The site on this target, a response regulator from Oligoflexus, posed the problem of covering a largely nonpolar helical surface that also carried charged side chains. Burying leucine, isoleucine and phenylalanine is generally favorable, whereas burying a charge without a partner is costly. All structures and outcomes described here were computed, and none was measured in an experiment.

Target sequence: MVTPNKNQGMVHEPKTHAPHADGTQQGPKILLIDDDPVFIAVMKRWAMMEKVQLESYVSLDEMGFIGLFSNYDVAILDYDLGYTTGIEIARCTDALLHHMPIVIVSAKDRSQECADAPTCVKAVLQKSKGYSHILNVATNLCRSNSENRLRELRRMVN

Starting binder, a 66-residue minibinder: MSSLRRKAEEVLRELIDLPPEEFRRRVEERYPGDPRMYFILLLYKMLRASEGLSLEEKIEKYVSGL

The two are predicted to dock like this:
């Protein structure tokens, strides 16, 4: 039987196994919804370089509504998603007490439209800030959230 | 979730044909101050954007599996 291997690019462990497909590596798991296939493709390339699991969809309909409640550490949502918006999705997950941090991205300045965003929306970014910046913001939210949970657990134990 | 799912089905079956502003108003009247109306509103938008399906097919596709 072949078991998963955490070694990057190494194939020689006592039991050989192949890395899983993109989005199955160990590390933060990021949801991306954006109807721009070029944006998705470039973000996937950056995620691979940074060893981050990125699950991406062109629409809420492609992912299926239930997918919003899978175990993602953070979501990157395009503001403009056709019949809906990233902030409307954020309001829904917040209302159902799904505590996933959300980063909203847009080609336009959407700061005014997101002024009343729920607290799960941790950042509103223009895509002109760059793919690497967007990914770094998302991954930093994953790390910060994990550290806060560890502090909470230590406080409760002691 | 099953209680909220059933509540959403009931509202959607009754009100799906209303335009967006009227749908929102009626939901807000029925469930004043209930943040879970955002769930119903998002489903409404998904069902309205779906083409070529009867209401029963839309409910089956988007709601019954929740």
């Amino acid at each position: 039987m072949v078991t998963p291997n955490k070694n990057q690019g190494m194939v020689h462990e006592p039991k050989t196994h192949a890395p899983h497909a993109d989005g199955t590596q160990q590390g933060p798991k990021i949801l991306l919804i954006d109807d721009d296939p070029v944006f998705i493709a470039v973000m996937k390339r950056w995620a691979m370089m940074e060893k981050v699991q990125l699950e991406s969809y062109v629409s809420l309909d492609e992912m299926g509504f239930i997918g919003l409640f899978s175990n993602y550490d953070v979501a990157i949502l395009d503001y403009d998603l056709g019949y809906t918006t990233g902030i409307e999705i954020a309001r829904c997950t917040d209302a159902l007490l799904h505590h996933m941090p959300i980063v909203i991205v847009s080609a336009k300045d959407r700061s005014q439209e997101c002024a009343d965003a729920p607290t799960c929306v941790k950042a509103v970014l223009q895509k002109s800030k760059g793919y690497s910046h967007i990914l770094n913001v998302a991954t930093n939210l994953c790390r910060s959230n994990s550290e806060n949970r560890l502090r909470e657990l230590r406080r409760m134990v002691n | 979730m099953s209680s909220l799912r059933r509540k959403a089905e009931e509202v959607l079956r009754e009100l799906i044909d209303l335009p967006p502003e009227e749908f929102r108003r009626r939901v807000e009247e029925r469930y004043p101050g209930d943040p879970r109306m955002y769930f119903i509103l998002l489903l409404y938008k998904m069902l309205r954007a779906s083409e070529g399906l009867s209401l029963e097919e839309k409910i089956e596709k988007y709601v019954s599996g929740l």

Each round mutated the best design so far, called the parent sequence, and was compared with it.

## Round 1: positions 36 and 66

The binder received p.Arg36Ser and p.Leu66Arg. Arg36, in helix 3, had grazed target Ala95 and Leu96, while the terminal Leu66 had rested on target Phe65 and Ile66.

Modeling suggested that the binder lost much of its affinity, and the parent sequence was kept. Ser36 only brushed Leu96 and Arg66 found no stable contact, although binder Tyr38 reached target Cys92. Losing nonpolar cover over Phe65 and Ile66 was a plausible cause, but the mutations were not separated.

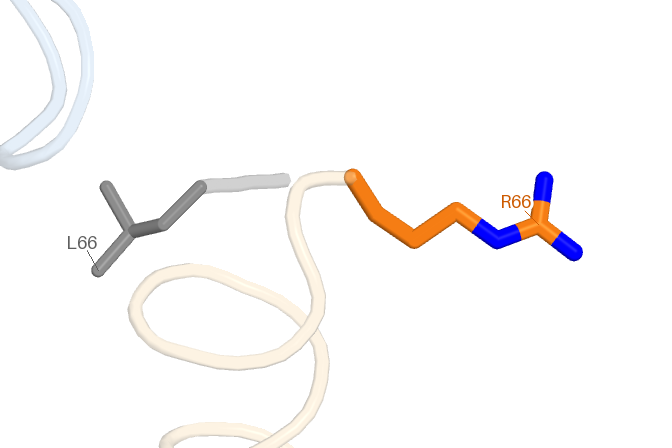
The site of p.Leu66Arg, with the old binder laid onto the new pose and no target residue near enough to draw; close-ups show old side chains gray, new ones orange and target residues blue. Throughout, dashed lines are the polar contacts of just the one model drawn; the description keeps to bonds found in a majority of the models.

## Round 2: positions 45, 46 and 62

This round combined p.Lys45Met, p.Met46Arg and p.Tyr62His. In helix 3, Lys45 had lain against target Tyr83 and Glu88, forming a salt bridge with the latter, and Met46 had touched target Leu60, Phe65 and Tyr83. Tyr62, in helix 4, had hydrogen-bonded to target Asp61.

Predicted binding came out far weaker than for the parent sequence, which stayed. The variant could not be placed reliably on the target. Removing a salt bridge while putting a charge among nonpolar groups may have been doubly costly.

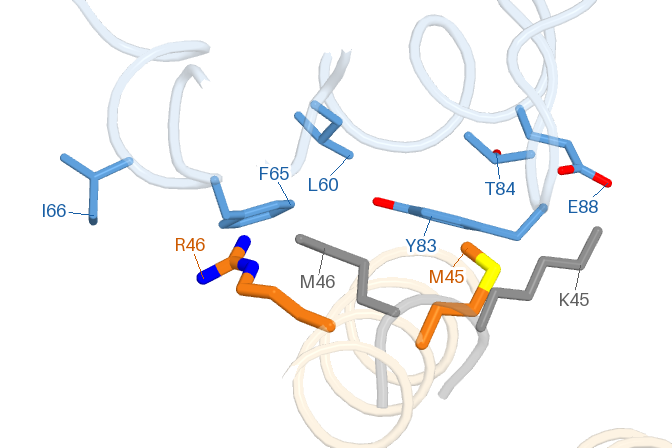
Mutations p.Lys45Met and p.Met46Arg, laid onto the earlier pose near target Leu60, Phe65, Tyr83 and Glu88.

## Round 3: positions 39 and 50

Next came p.Phe39Pro and p.Ser50Thr. Phe39, early in helix 3, had contacted target Phe65, Cys92 and Leu96; Ser50, in a loop, had no lasting contact.

The pair left the predicted hold on the target tighter, and the variant became the parent sequence. Pro39 sat on Cys92 and Leu96, while Thr50 stayed clear of the target. Binder Leu4 gained contact with Leu96, and Tyr62 lost its contact and hydrogen bond with Asp61. Proline is often tolerated near the start of a helix, and its compact ring may have let the binder settle differently, though a contribution from Thr50 could not be excluded.

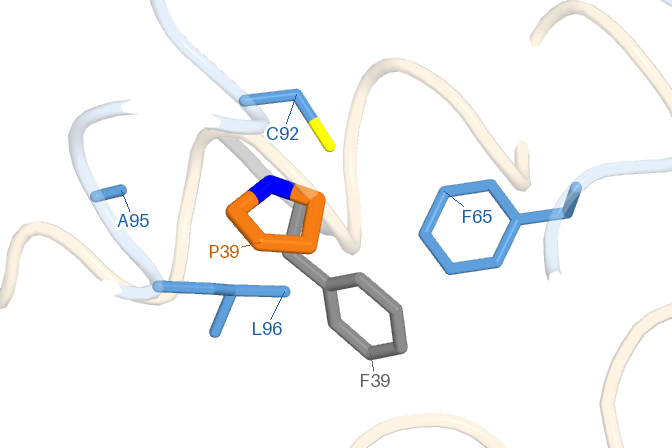
Mutation p.Phe39Pro beside target Phe65, Cys92, Ala95 and Leu96.

## Round 4: positions 39, 46 and 65

The mutations were p.Pro39Asn, p.Met46Ala and p.Gly65Ala. Pro39 had covered target Cys92 and Leu96, Met46 had met target Leu60, Phe65 and Tyr83, and the binder's loop residue Gly65 had skimmed target Ile66.

When evaluated, the set badly hurt computed binding and was dropped. No dependable pose emerged. A polar amide at 39 and a mere methyl group at 46 probably left both nonpolar patches poorly covered.

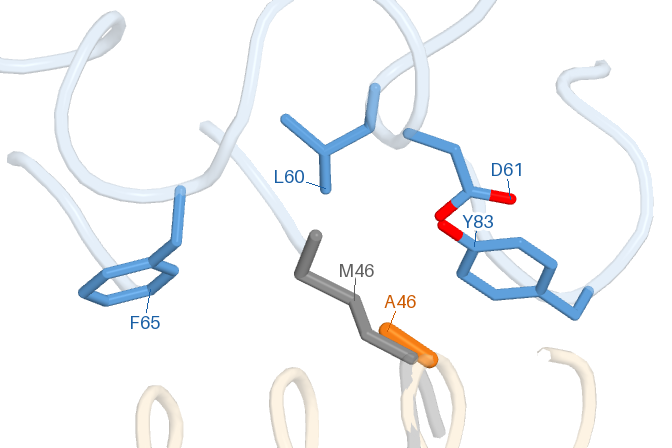
Mutation p.Met46Ala, laid onto the earlier pose near target Leu60, Asp61, Phe65 and Tyr83.

## Round 5: positions 41 and 65

Here p.Leu41Val accompanied p.Gly65Pro. Leu41, in helix 3, had made no consistent target contact, and Gly65 had just reached target Ile66.

The prediction placed the variant about level with the parent sequence, which was retained. Neither new residue engaged the target, and binder Leu66 slipped off target Ile66. That peripheral contact therefore seemed dispensable.

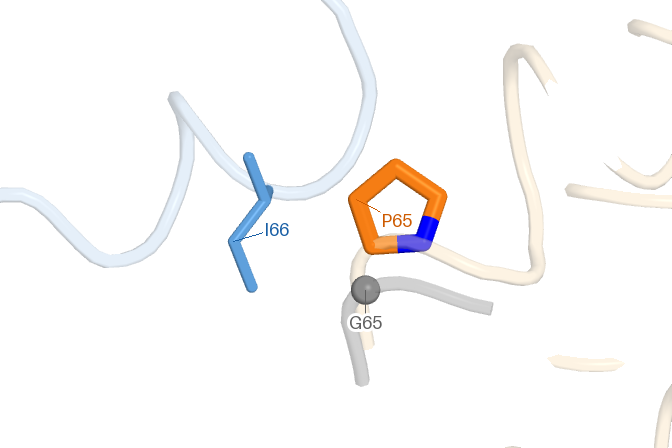
Mutation p.Gly65Pro with target Ile66.

## Round 6: positions 39, 42 and 43

Helix 3 received p.Pro39Lys, p.Leu42Phe and p.Leu43Ile. Pro39 had touched target Cys92 and Leu96, and Leu43 target Phe65. Leu42 had nestled among target Leu60, Phe65, Thr84, Ile89 and Cys92.

If adopted, these mutations were expected to hold the target far more weakly, so they were set aside. The binding pose was uncertain. Phenylalanine may have crowded the pocket around 42, and lysine may have brought an unpaired charge to the nonpolar patch at 39.

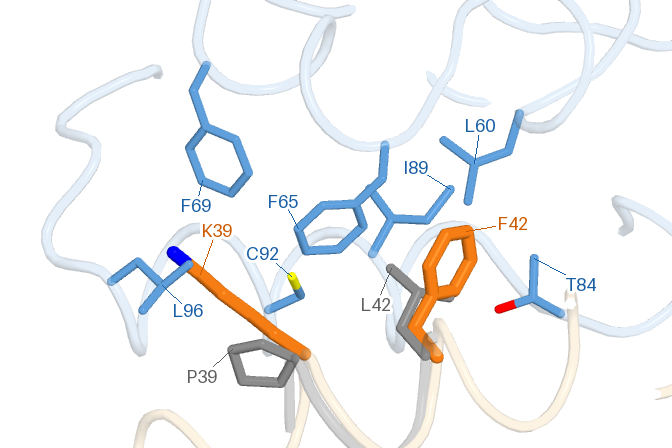
Mutations p.Leu42Phe and p.Pro39Lys, laid onto the earlier pose among target Leu60, Phe65, Ile89, Cys92 and Leu96.

## Round 7: positions 42 and 43

This variant carried p.Leu42Ile and p.Leu43Arg. Leu42 had occupied the pocket between target Leu60, Phe65, Thr84, Ile89 and Cys92, with Leu43 alongside on Phe65.

Modeling suggested a large loss of affinity, and the parent sequence stood. Again there was no trustworthy pose. Isoleucine branches closer to the backbone than leucine and may have fitted poorly, but the charge at 43 could equally have been responsible.

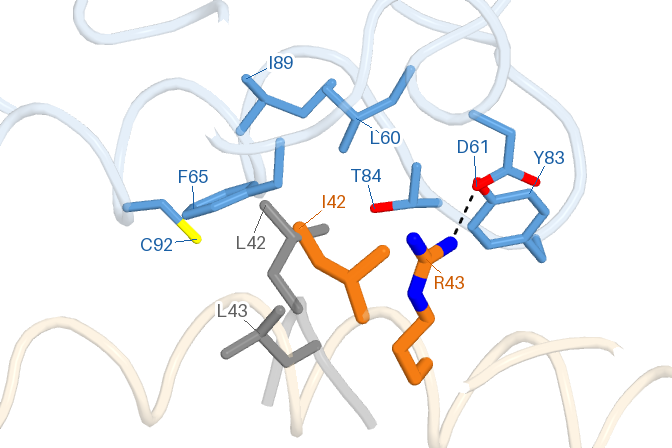
Mutations p.Leu42Ile and p.Leu43Arg near target Leu60, Phe65, Thr84, Ile89 and Cys92.

## Round 8: positions 21 and 65

Here p.Gly65Pro returned, together with p.Glu21Gly. Glu21, in helix 2, had no persistent target contact, while Gly65 had lightly touched target Ile66.

Computed binding came out about equal to that of the parent sequence, which continued unchanged. Gly21 stayed off the target and Pro65 grazed Ile66. As in round 5, proline appeared tolerable at this edge.

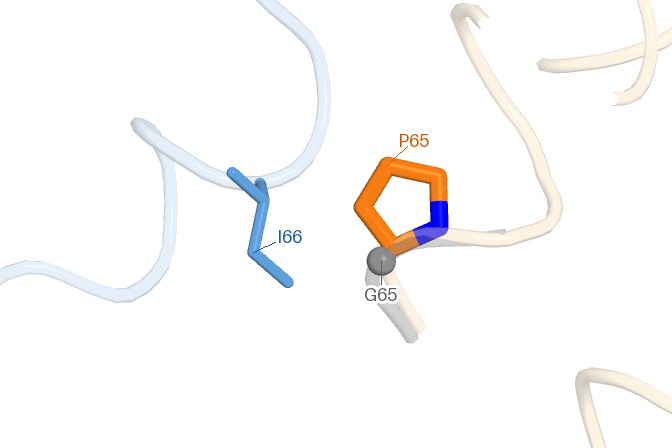
Mutation p.Gly65Pro next to target Ile66.

## Round 9: positions 20, 36 and 51

The round introduced p.Pro20Glu, p.Arg36Asn and p.Glu51Lys. Arg36 had brushed target Leu96; neither Pro20 in helix 2 nor Glu51 in a loop had held a target contact.

These left the modeled hold tighter, and all were carried into the parent sequence. Asn36 still grazed Leu96, Lys51 made no stable contact, and Glu20 lay near target Glu88, a pairing that would ordinarily repel. The contacts did not explain the gain.

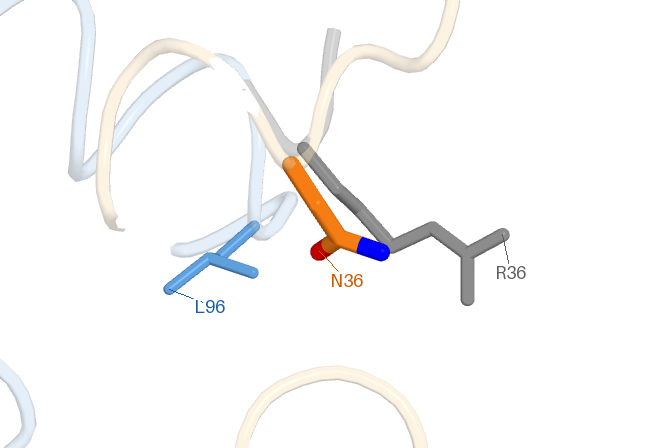
Mutation p.Arg36Asn beside target Leu96.

## Round 10: positions 38, 42 and 65

The binder took p.Tyr38Ser, p.Leu42Met and p.Gly65Met. Tyr38, in helix 3, had lain on target Arg91 and Ala95, Leu42 had filled its pocket, and Gly65 had skimmed target Ile66.

On evaluation, the combination greatly hurt predicted binding and was discarded. Ser38 touched Cys92 instead of its former partners. Met42 kept the pocket contacts and added Glu88, Met65 settled on Ile66, and binder Met46 and Tyr62 reached target Asp61. These additions apparently could not make up for losing the ring over Arg91, or perhaps for the greater flexibility at 42.

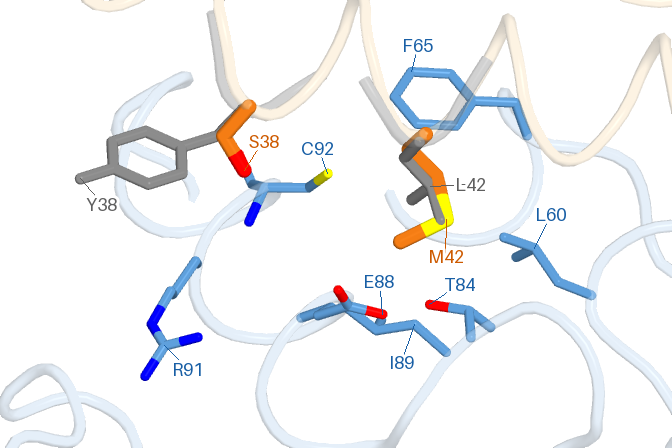
Mutations p.Leu42Met and p.Tyr38Ser with target Leu60, Phe65, Glu88, Ile89, Arg91 and Cys92.

## Round 11: positions 38, 39 and 46

The set comprised p.Tyr38Asp, p.Pro39Trp and p.Met46Leu. On the target, Tyr38 had contacted Arg91 and Ala95; Pro39 by now Phe65 as well as Cys92 and Leu96; and Met46 Leu60, Phe65 and Tyr83.

The prediction ranked the variant far below the parent sequence, which remained. Asp38 touched Arg91 and Cys92 without a salt bridge. Trp39 added target Leu68 and Phe69 and hydrogen-bonded to the Cys92 backbone, while Leu46 exchanged Leu60 for Asp61, which Tyr62 also touched. However, binder Leu4, Leu42 and Lys45 lost Leu96, Ile89 and Tyr83, respectively. The bulky indole may have levered the helix out of position.

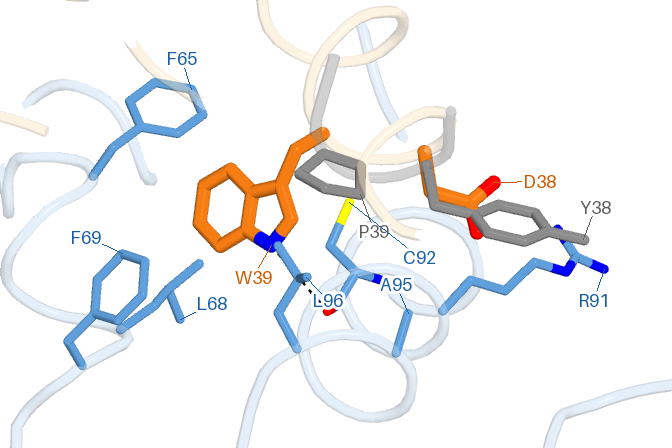
Mutations p.Pro39Trp and p.Tyr38Asp with target Phe65, Leu68, Phe69, Arg91, Cys92 and Leu96.

## Round 12: positions 39 and 46

This round paired p.Pro39Leu with p.Met46Lys. Pro39 had rested on target Phe65, Cys92 and Leu96, and Met46 on target Leu60, Phe65 and Tyr83.

Had the pair been adopted, the target was predicted to be held more weakly, so the parent sequence stayed. Lys46 formed a salt bridge with target Asp61 but left Leu60. Leu39 and binder Leu4 both moved from Leu96 to Phe69, while Leu42 lost Leu60 and Lys45 lost Tyr83. The salt bridge, even with new contacts from Tyr38 and Tyr62, seemingly did not repay the disturbed nonpolar packing.

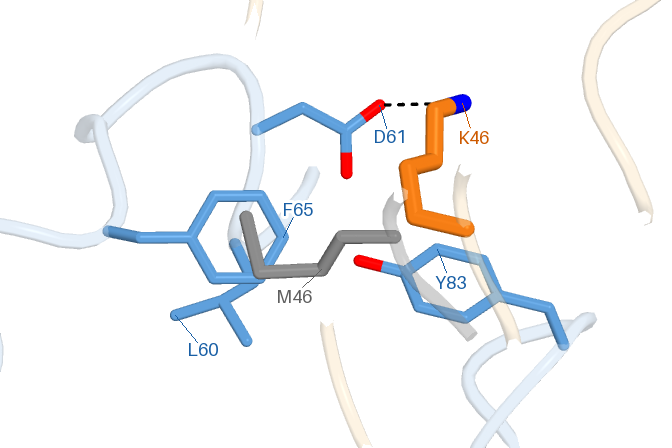
Mutation p.Met46Lys near target Leu60, Asp61, Phe65 and Tyr83.

## Round 13: positions 38 and 45

The mutations were p.Tyr38Phe and p.Lys45Leu. Tyr38 had covered target Arg91 and Ala95, and Lys45 had lain along target Tyr83 while pairing with Glu88.

Modeling suggested that affinity fell sharply, and neither mutation was kept. No reliable pose was found. As in round 2, Glu88 was deprived of its partner charge, a likely cause, although the missing tyrosine hydroxyl may also have mattered.

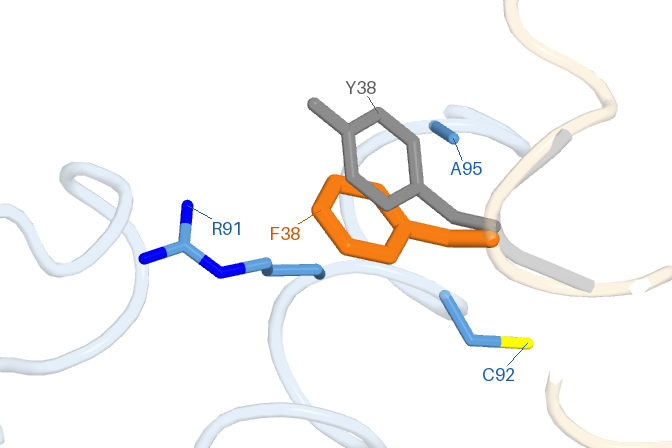
Mutation p.Tyr38Phe, laid onto the earlier pose beside target Arg91, Cys92 and Ala95.

## Round 14: positions 39, 46 and 62

The variant combined p.Pro39Val, p.Met46Leu and p.Tyr62Met. Pro39 had touched target Phe65, Cys92 and Leu96, Met46 target Leu60, Phe65 and Tyr83, and Tyr62 had only grazed target Asp61 and Phe65.

Predicted binding came out much weaker, leaving the parent sequence in place. Val39 missed Phe65, Leu46 kept methionine's partners and added Asp61, and Met62 brushed only Phe65. Binder Met1 also lost target Phe69. These modest shifts did not readily explain so large a drop.

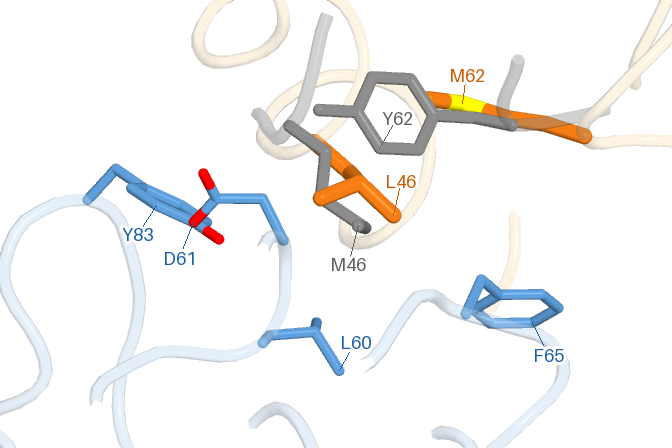
Mutations p.Met46Leu and p.Tyr62Met near target Leu60, Asp61, Phe65 and Tyr83.

## Round 15: positions 36 and 45

Here p.Asn36Ala joined p.Lys45Arg. Asn36 had skimmed target Leu96, and Lys45 had engaged target Tyr83 and Glu88.

The pair left the computed hold looser and was not carried forward. Arg45 preserved both the Tyr83 contact and the salt bridge, while Ala36 lost touch with the target. The broader guanidinium group may have fitted less well, or Asn36 may have mattered more than its light contact implied.

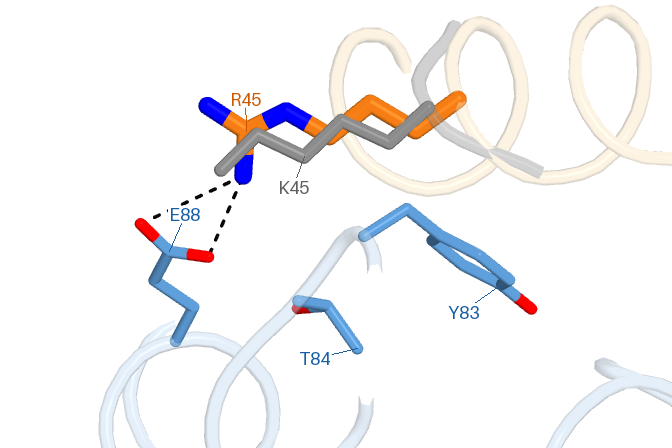
Mutation p.Lys45Arg with target Tyr83, Thr84 and Glu88.

## Round 16: positions 3 and 47

The binder received p.Ser3Glu in helix 1 and p.Leu47Met in helix 3. Neither original residue had maintained contact with the target.

When evaluated, the pair helped predicted binding, and the variant became the parent sequence. Neither new side chain engaged the target, but binder Tyr62 regained its hydrogen bond to target Asp61. The effect was presumably indirect, perhaps through the packing of the binder's own helices.

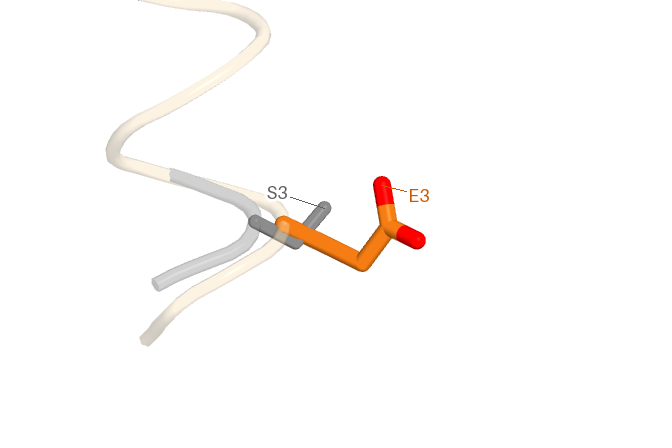
Mutation p.Ser3Glu, with no target residue near enough to draw.

## Round 17: positions 43 and 45

This round joined p.Leu43Tyr to p.Lys45Arg. Leu43 had leaned on target Phe65, while Lys45 had contacted target Tyr83 and paired with Glu88.

The prediction put the variant far below the parent sequence, and it was rejected. Its pose could not be established. Since Arg45 had retained a pose in round 15, the larger ring at 43 was the likelier disruption, though the backgrounds differed.

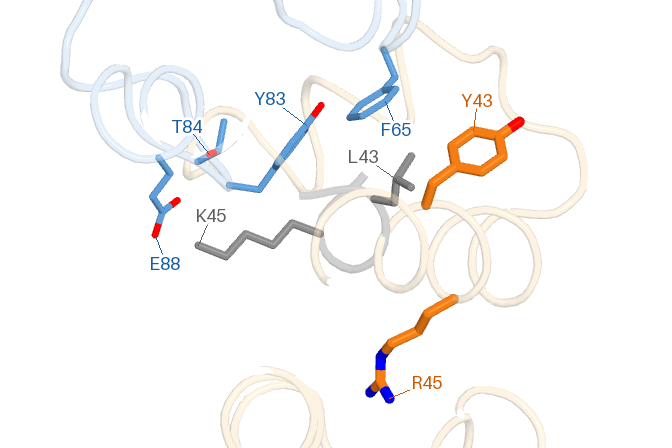
Mutations p.Leu43Tyr and p.Lys45Arg, laid onto the earlier pose near target Phe65, Tyr83, Thr84 and Glu88.

## What the predictions favored

The best design came from round 16 and carried the mutations of rounds 3, 9 and 16. It was predicted to bind far better than the starting binder, with a confidently modeled interface.

Final binder: MSELRRKAEEVLRELIDLPEEEFRRRVEERYPGDPNMYPILLLYKMMRATKGLSLEEKIEKYVSGL

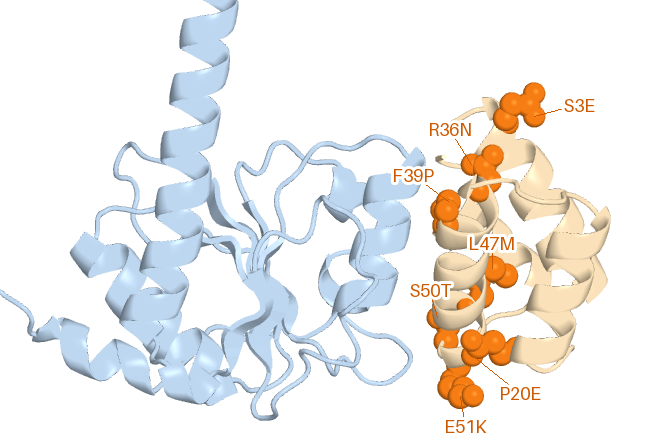
The whole final complex, with the target pale blue, the binder pale orange and side chains that differ from the start as orange spheres.

No mutation was tried alone, so these preferences were inferred from combinations. The predictions favored an interface carried by binder helix 3. At its center were Leu42 in the pocket formed by target Leu60, Phe65, Thr84, Ile89 and Cys92, a compact Pro39 over Phe65, Cys92 and Leu96, Leu43 on Phe65, and a flexible, nonpolar Met46 over Leu60, Phe65 and Tyr83. Flanking these, they favored the Tyr38 ring on target Arg91 and Ala95, and Lys45 lying along Tyr83 and paired with Glu88.

Around the rim, binder Met1, Leu4, Ala49 and Leu66 covered target Phe69, Leu96, Tyr83 and Phe65, respectively, and Tyr62 hydrogen-bonded to Asp61. Proline was tolerated at binder position 65, and every predicted gain included mutations outside the contact surface.

The predictions disfavored variants that put charge at binder positions 39, 43, 46 or 66, added large rings at 39, 42 or 43, shrank 38 or 46, or removed the positive charge at 45. Even conservative replacements in this core appeared only in weaker-predicted designs, and extra contacts were no guarantee of better modeled binding.